The starting design is a 67-residue minibinder that sits with its second strand alongside a strand of its target, a DUF2116 family Zn-ribbon domain-containing protein from Salibacter.

Target sequence: MSERACLECGEKLRGRIDKRFCDADCRSSYHNRKHRDEDAYYRKINKKLKKNRCILNDLNDGGKTKISKLKLLQNGFNFNYFTHILRTKKGGIYFFCYDQGYIELDENMFLLVENKSED

Starting binder sequence: SNLIIRFYILTMSARKGGEGLEEIYPLFPDGLKDVDRHIRNFIKLVEKELGKDAVKSFTLTLVLKEQ

Predicted starting complex, target first:
């Protein structure tokens, strides 16, 4: 015997087979809690992105700076977090944390770059 | 907990001859408010790097993803 339960309160559901909530209050509470959880996840990611940007900005003297991978890691840089990628046909792959970017020169060296926009 | 994360992949590209540029943004839903700014900034970059004629090749895709 299969049981269908409200996604918010867990009570047994009656009626249509596609019913997912007891009432409008359970539906609203469920969706409000999901939005809150999503927002917390987004803030966690943005905090890491902002930290990475600050590291790049602090190390980039004059807008083009060569730096070792080890130096980035020692400053706490996390290569898993970036906002976007810029690819060129010449084979350059630039990673950005907002307006601060980097490109690998070889296994141990990166070039830090800046993309200032007027927005 | 039943957490589903929605995000978009914004891809913008342009080219001229054998040269090209492509930017790829993973955007959270709140980031959609910034798409017009991303477009303007990318067009400026294309003009700077590839020239104004390359702007005619501009393409954009926006794809919804869920995890």
């Amino acid at each position: 015997m299969s049981e269908r339960a409200c996604l918010e309160c867990g009570e047994k559901l009656r009626g249509r087979i596609d019913k997912r909530f007891c009432d409008a209050d359970c539906r609203s509470s469920y969706h409000n809690r999901k939005h809150r959880d999503e927002d917390a996840y987004y803030r966690k990611i943005n905090k890491k992105l902002k930290k990475n940007r600050c590291i790049l900005n602090d190390l980039n003297d004059g807008g083009k700076t060569k730096i070792s991978k080890l130096k980035l890691l020692q400053n706490g840089f996390n290569f898993n977090y970036f906002t976007h990628i810029l690819r060129t046909k010449k084979g350059g792959i630039y990673f950005f944390c907002y307006d601060q970017g980097y490109i690998e020169l070889d296994e141990n060296m990166f070039l830090l770059v800046e993309n200032k926009s007027e927005d | 907990s039943n957490l589903i994360i929605r995000f978009y992949i914004l891809t913008m590209s342009a080219r001229k001859g054998g040269e090209g540029l492509e930017e790829i943004y993973p955007l959270f839903p709140d980031g959609l408010k910034d798409v017009d700014r991303h477009i303007r900034n990318f067009i400026k970059l294309v003009e700077k790097e590839l020239g104004k004629d390359a702007v005619k090749s501009f393409t954009l895709t926006l794809v919804l993803k869920e995890q």

The binder's G20, E22 and I24 form backbone hydrogen bonds with the target's K89, R87 and I85, while its L21, E23, Y25 and L45 rest against the target's H84, L86 and T88. Nearby, binder residues L3, I5, F28 and P29 meet a helical surface of the target made of D37, E38, Y41, Y42 and I45. Salt bridges join the binder's E19, E22 and R40 to the target's K90, R87 and D119, respectively. All structures and binding outcomes here are computer predictions, not measurements. Each mutant carries one substitution in the binder and is compared with the running best, initially this design.

P29D is expected to hurt binding. The proline, at the start of the binder's helix, lies against the target's Y42, and with aspartate there the model cannot place the binder reliably. A small charged group is probably a poor replacement for a nonpolar ring next to tyrosine. The starting design remains the running best.

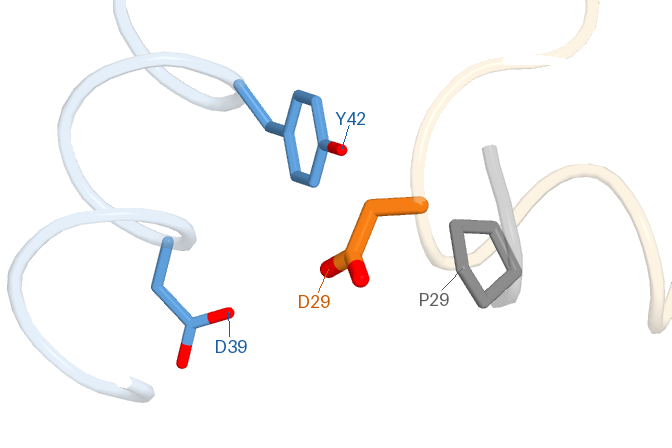
The P29D substitution is shown near the target's D39 and Y42, with the old side chain gray, the new one orange and target residues blue. In every panel, a dashed line is a polar contact in that particular model; the description keeps to bonds found in a majority of the models.

E23M is expected to help, and it becomes the running best. Glutamate at this strand position touches the target's L86, whereas methionine lies against both L86 and H84. Its flexible, largely nonpolar side chain plausibly covers this patch without bringing a charge up to the leucine.

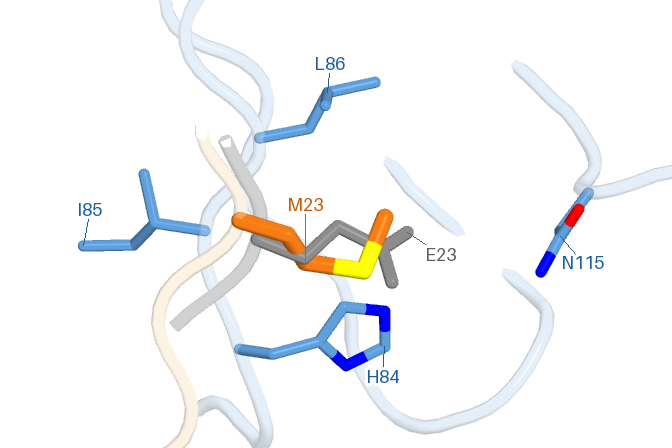
E23M is drawn with the target's H84, I85, L86 and N115.

With F28Y, predicted binding suffers badly, and the substitution is dropped. The phenylalanine, in the loop after the binder's second strand, nestles among the target's Y41, Y42 and I45. Tyrosine adds only a hydroxyl, yet the mutant has no dependable bound arrangement. The site may lack either room or a hydrogen-bonding partner for that group.

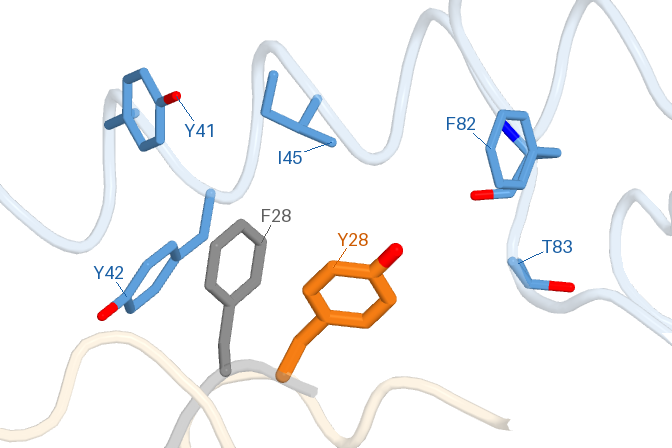
F28Y, overlaid on the earlier design's pose, appears beside the target's Y41, Y42, I45, F82 and T83.

M23S is expected to hurt. Where methionine spans the target's H84 and L86, serine leaves the docking uncertain. It is probably too short and too polar to cover the same surface, and M23 stays.

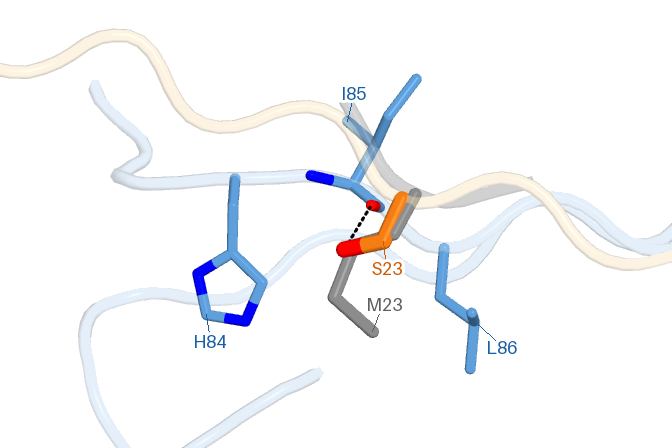
M23S is shown against the target's H84, I85 and L86.

A loss is also predicted for M23R. Arginine has the length to reach the target's H84 and L86, but this mutant likewise finds no convincing position on the target. Taken together, glutamate, serine and arginine suggest that methionine is favored for combining reach with nonpolar character.

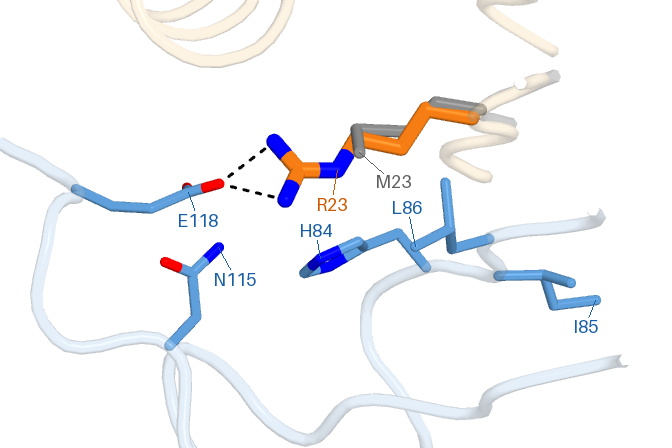
The target's H84, I85, L86, N115 and E118 surround the site of M23R.

I24M is expected to weaken binding, so the running best keeps its isoleucine. Both residues make the backbone hydrogen bond with the target's I85, and the contacts therefore do not explain the difference. One possibility is that isoleucine, which branches close to the backbone, holds the strand shape better.

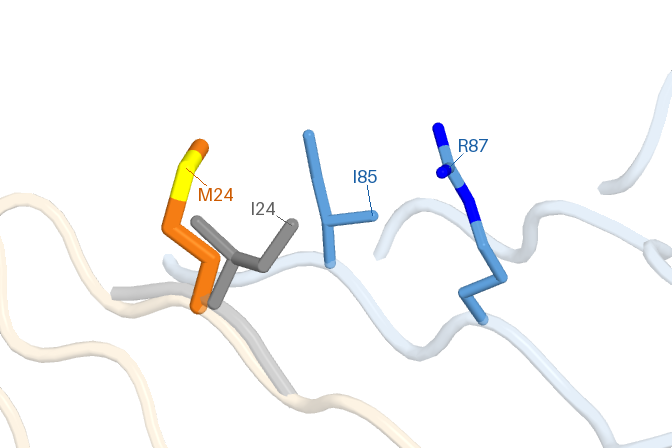
I24M is pictured with the target's I85 and R87.

The prediction for L21D is a large loss. Leucine on the binder's pairing strand lies against the target's L86 and T88, and with aspartate the complex is no longer well defined. The substitution removes nonpolar surface and introduces a charge that would be costly to shield from water. Aspartate is also a poor strand former, which may add to the damage.

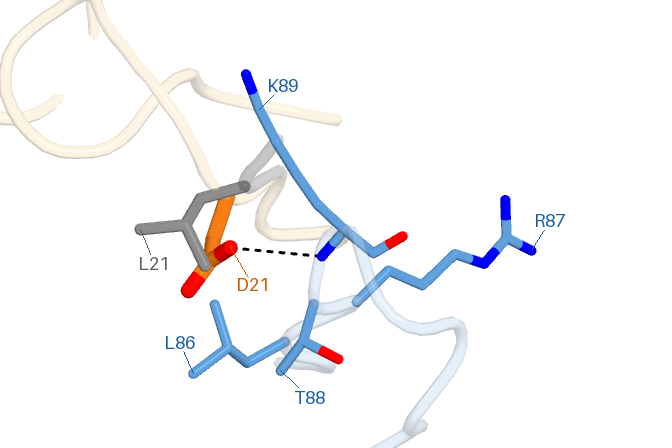
L21D is seen alongside the target's L86, R87, T88 and K89.

Y25T is expected to hurt considerably and is set aside as well. The tyrosine ring leans on the target's H84, while the threonine mutant cannot be docked with any assurance. Since threonine generally suits strands, the missing ring is a likelier cause than a change in backbone preference.

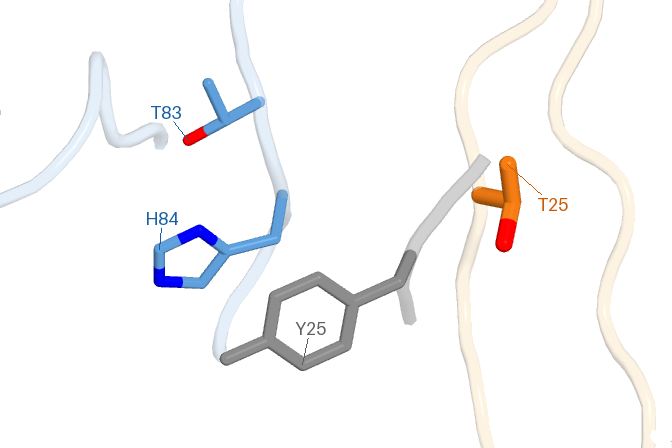
Y25T is shown with the target's T83 and H84.

G18N is expected to help, and it joins E23M in the running best. This position is in the loop leading into the pairing strand, and glycine and asparagine alike only graze the target's K89. The gains appear elsewhere: the binder's R6 forms a salt bridge with the target's E38 and a hydrogen bond involving backbone with Y42, and the binder's P29 settles against Y42 again. Replacing a flexible glycine may alter the loop and the seating of the whole binder, although the local contacts do not establish this.

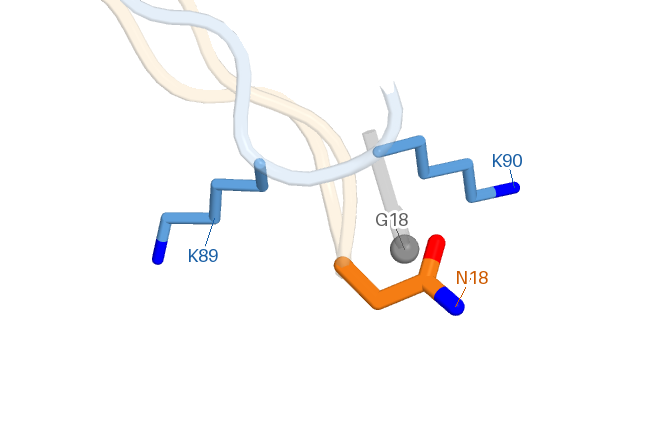
G18N is drawn near the target's K89 and K90.

For R37K, the expected effect is harmful. This residue of the binder's helix touches the target's D119 in the starting design, but in the running best it has no lasting contact, and neither does the lysine. The mutant nevertheless loses the hold of the binder's R6 on the target's E38 and Y42, and that of P29 on Y42. The effect seems indirect and its route is unclear. Arginine is retained.

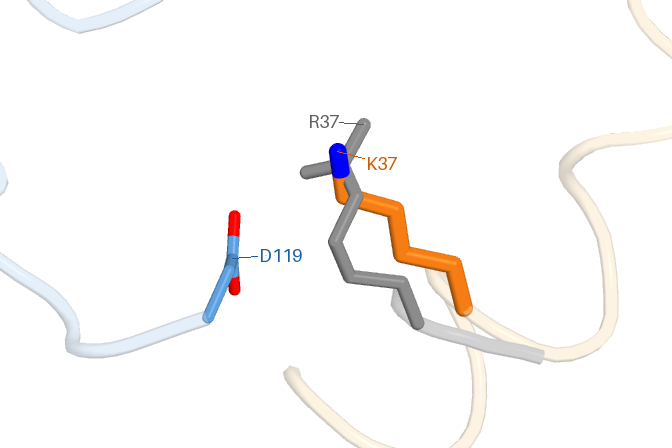
R37K is shown with the target's D119.

L45Q is expected to do serious harm. The leucine reaches from the binder's helix to the target's L86, the same residue that the binder's L21 and M23 touch. With glutamine, no trustworthy complex emerges. A polar amide probably disrupts this nonpolar cluster, and it may also loosen the fit of the binder's helix against its own sheet.

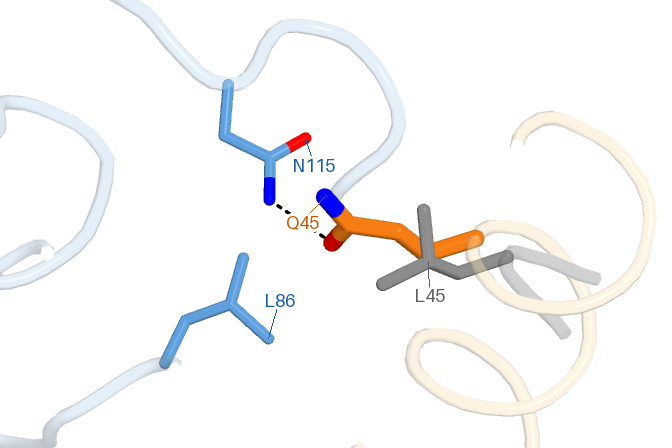
L45Q appears beside the target's L86 and N115.

Predicted binding falls sharply with E22K. Glutamate engages the target's R87 through both backbone hydrogen bonding and a salt bridge, whereas the lysine mutant has no clear binding mode. Lysine could in principle make the same backbone bond, so the likely problem is that repulsion between positive charges replaces an attraction. E22 stays.

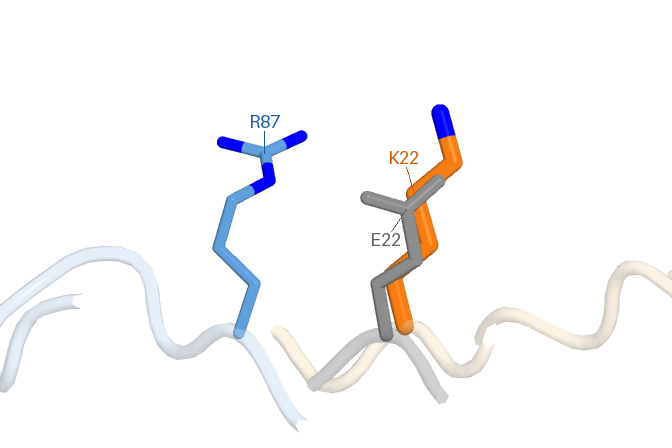
E22K, laid onto the earlier design's pose, is shown with the target's R87.

P26I is expected to help greatly, and the running best becomes E23M+G18N+P26I. Proline, at the end of the pairing strand, only brushes the target's T83 and H84. Isoleucine makes a backbone hydrogen bond with T83, extending the pairing between the two chains. Proline has no amide hydrogen to donate and fits poorly into a regular strand, so removing it is the probable source of the gain.

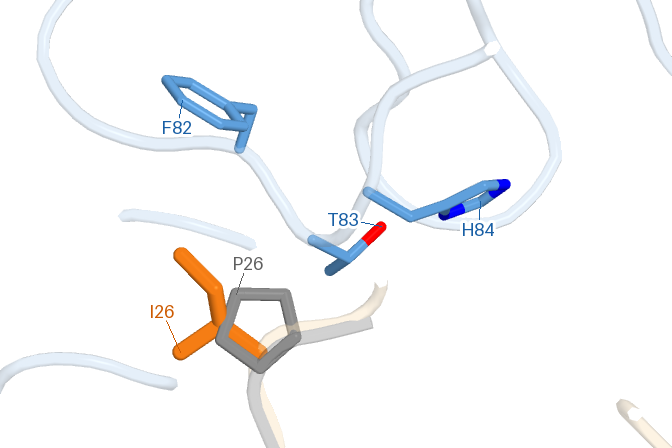
P26I is pictured with the target's F82, T83 and H84.

L62K is expected to hurt severely and is not kept. This leucine lies in the binder's third strand and makes no sustained contact with the target, yet the lysine mutant cannot be seated reliably. No interface contact accounts for the loss. A charge here may disturb the binder's own fold, which holds the binding residues in place.

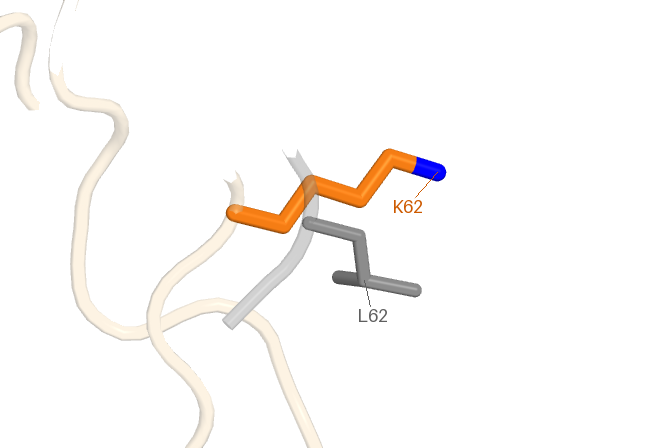
L62K is superimposed on the earlier design's pose, with no target residue close enough to be drawn.

I26M is expected to make little difference, and the running best keeps I26. Methionine preserves the backbone hydrogen bond with the target's T83. That two differently shaped side chains do about equally well supports the idea that this position contributes mainly through its backbone.

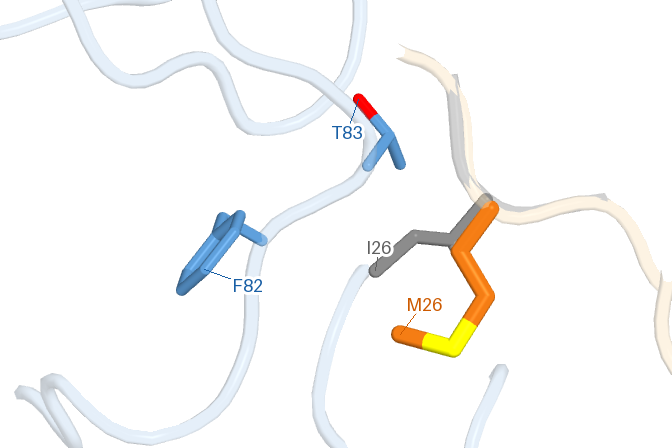
I26M is shown next to the target's F82 and T83.

Y25L lowers predicted binding and is discarded. In the running best, the tyrosine both rests on the target's H84 and forms a hydrogen bond with it. Leucine keeps the packing but loses that bond, and farther along the strand the backbone bond between the binder's G20 and the target's K89 disappears too. Along with the threonine result, this suggests that nonpolar bulk supplies only part of what tyrosine offers.

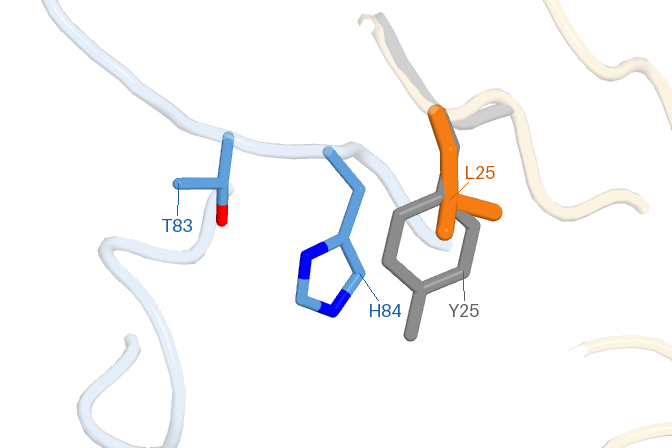
Y25L is drawn with the target's T83 and H84.

N18D is expected to leave binding essentially unchanged, so asparagine stays. Neither residue holds a contact with the target in this setting. Their similar shapes and backbone preferences fit the idea that position 18 acts through the conformation of the loop, with charge mattering little.

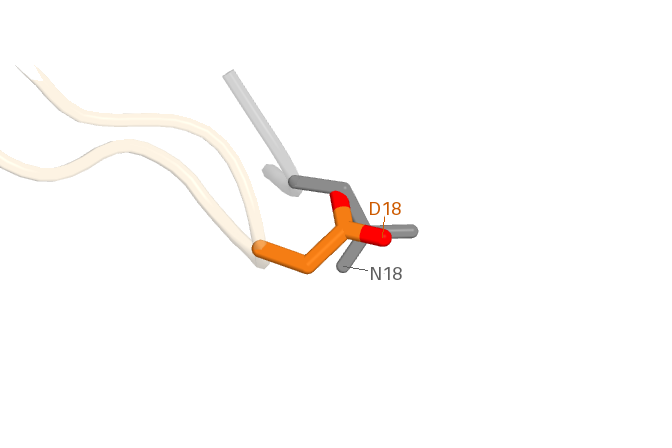
N18D is shown in its loop, where no target residue is near enough to be drawn.

The best design overall is E23M+G18N+P26I. Its modelled interface is confident, and it is predicted to bind far better than the starting design.

Final binder sequence: SNLIIRFYILTMSARKGNEGLEMIYILFPDGLKDVDRHIRNFIKLVEKELGKDAVKSFTLTLVLKEQ

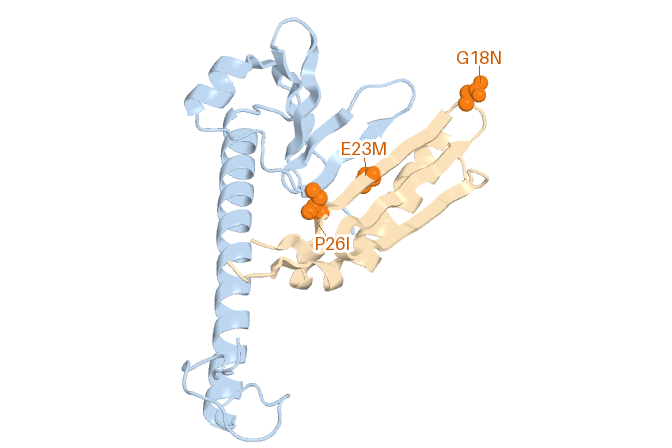
The whole final complex is shown with the target pale blue, the binder pale orange and the side chains that differ from the start as orange spheres.

The predictions favor a binder that pairs a strand with the target from T83 to K89, through the backbone of binder positions 20, 22, 24 and 26. At 26, isoleucine and methionine both serve, and proline is best avoided. Isoleucine is preferred to methionine at 24. At 22, opposite the target's R87, glutamate is strongly favored over lysine, even though its salt bridge is not a steady feature of the final model.

Around the target's H84, L86 and T88, the predictions favor substantial nonpolar side chains: leucine at binder positions 21 and 45 and methionine at 23, with tyrosine at 25 to supply both a ring and a hydrogen bond to H84. Charged, polar or smaller replacements tried in this patch all fare worse. Against the target's helix, Y42 and I45 are better met by phenylalanine at 28 than by tyrosine, and Y42 by proline at 29 than by aspartate. The binder's L3, I5, R6 and Q67 also touch this helix in the final model, but their preferences are untested.

Away from direct contact, the predictions favor asparagine or aspartate over glycine at binder position 18, and keeping arginine at 37 and leucine at 62. Lysine is best avoided at those last two positions, which probably help to shape the surface that the binder presents to the target.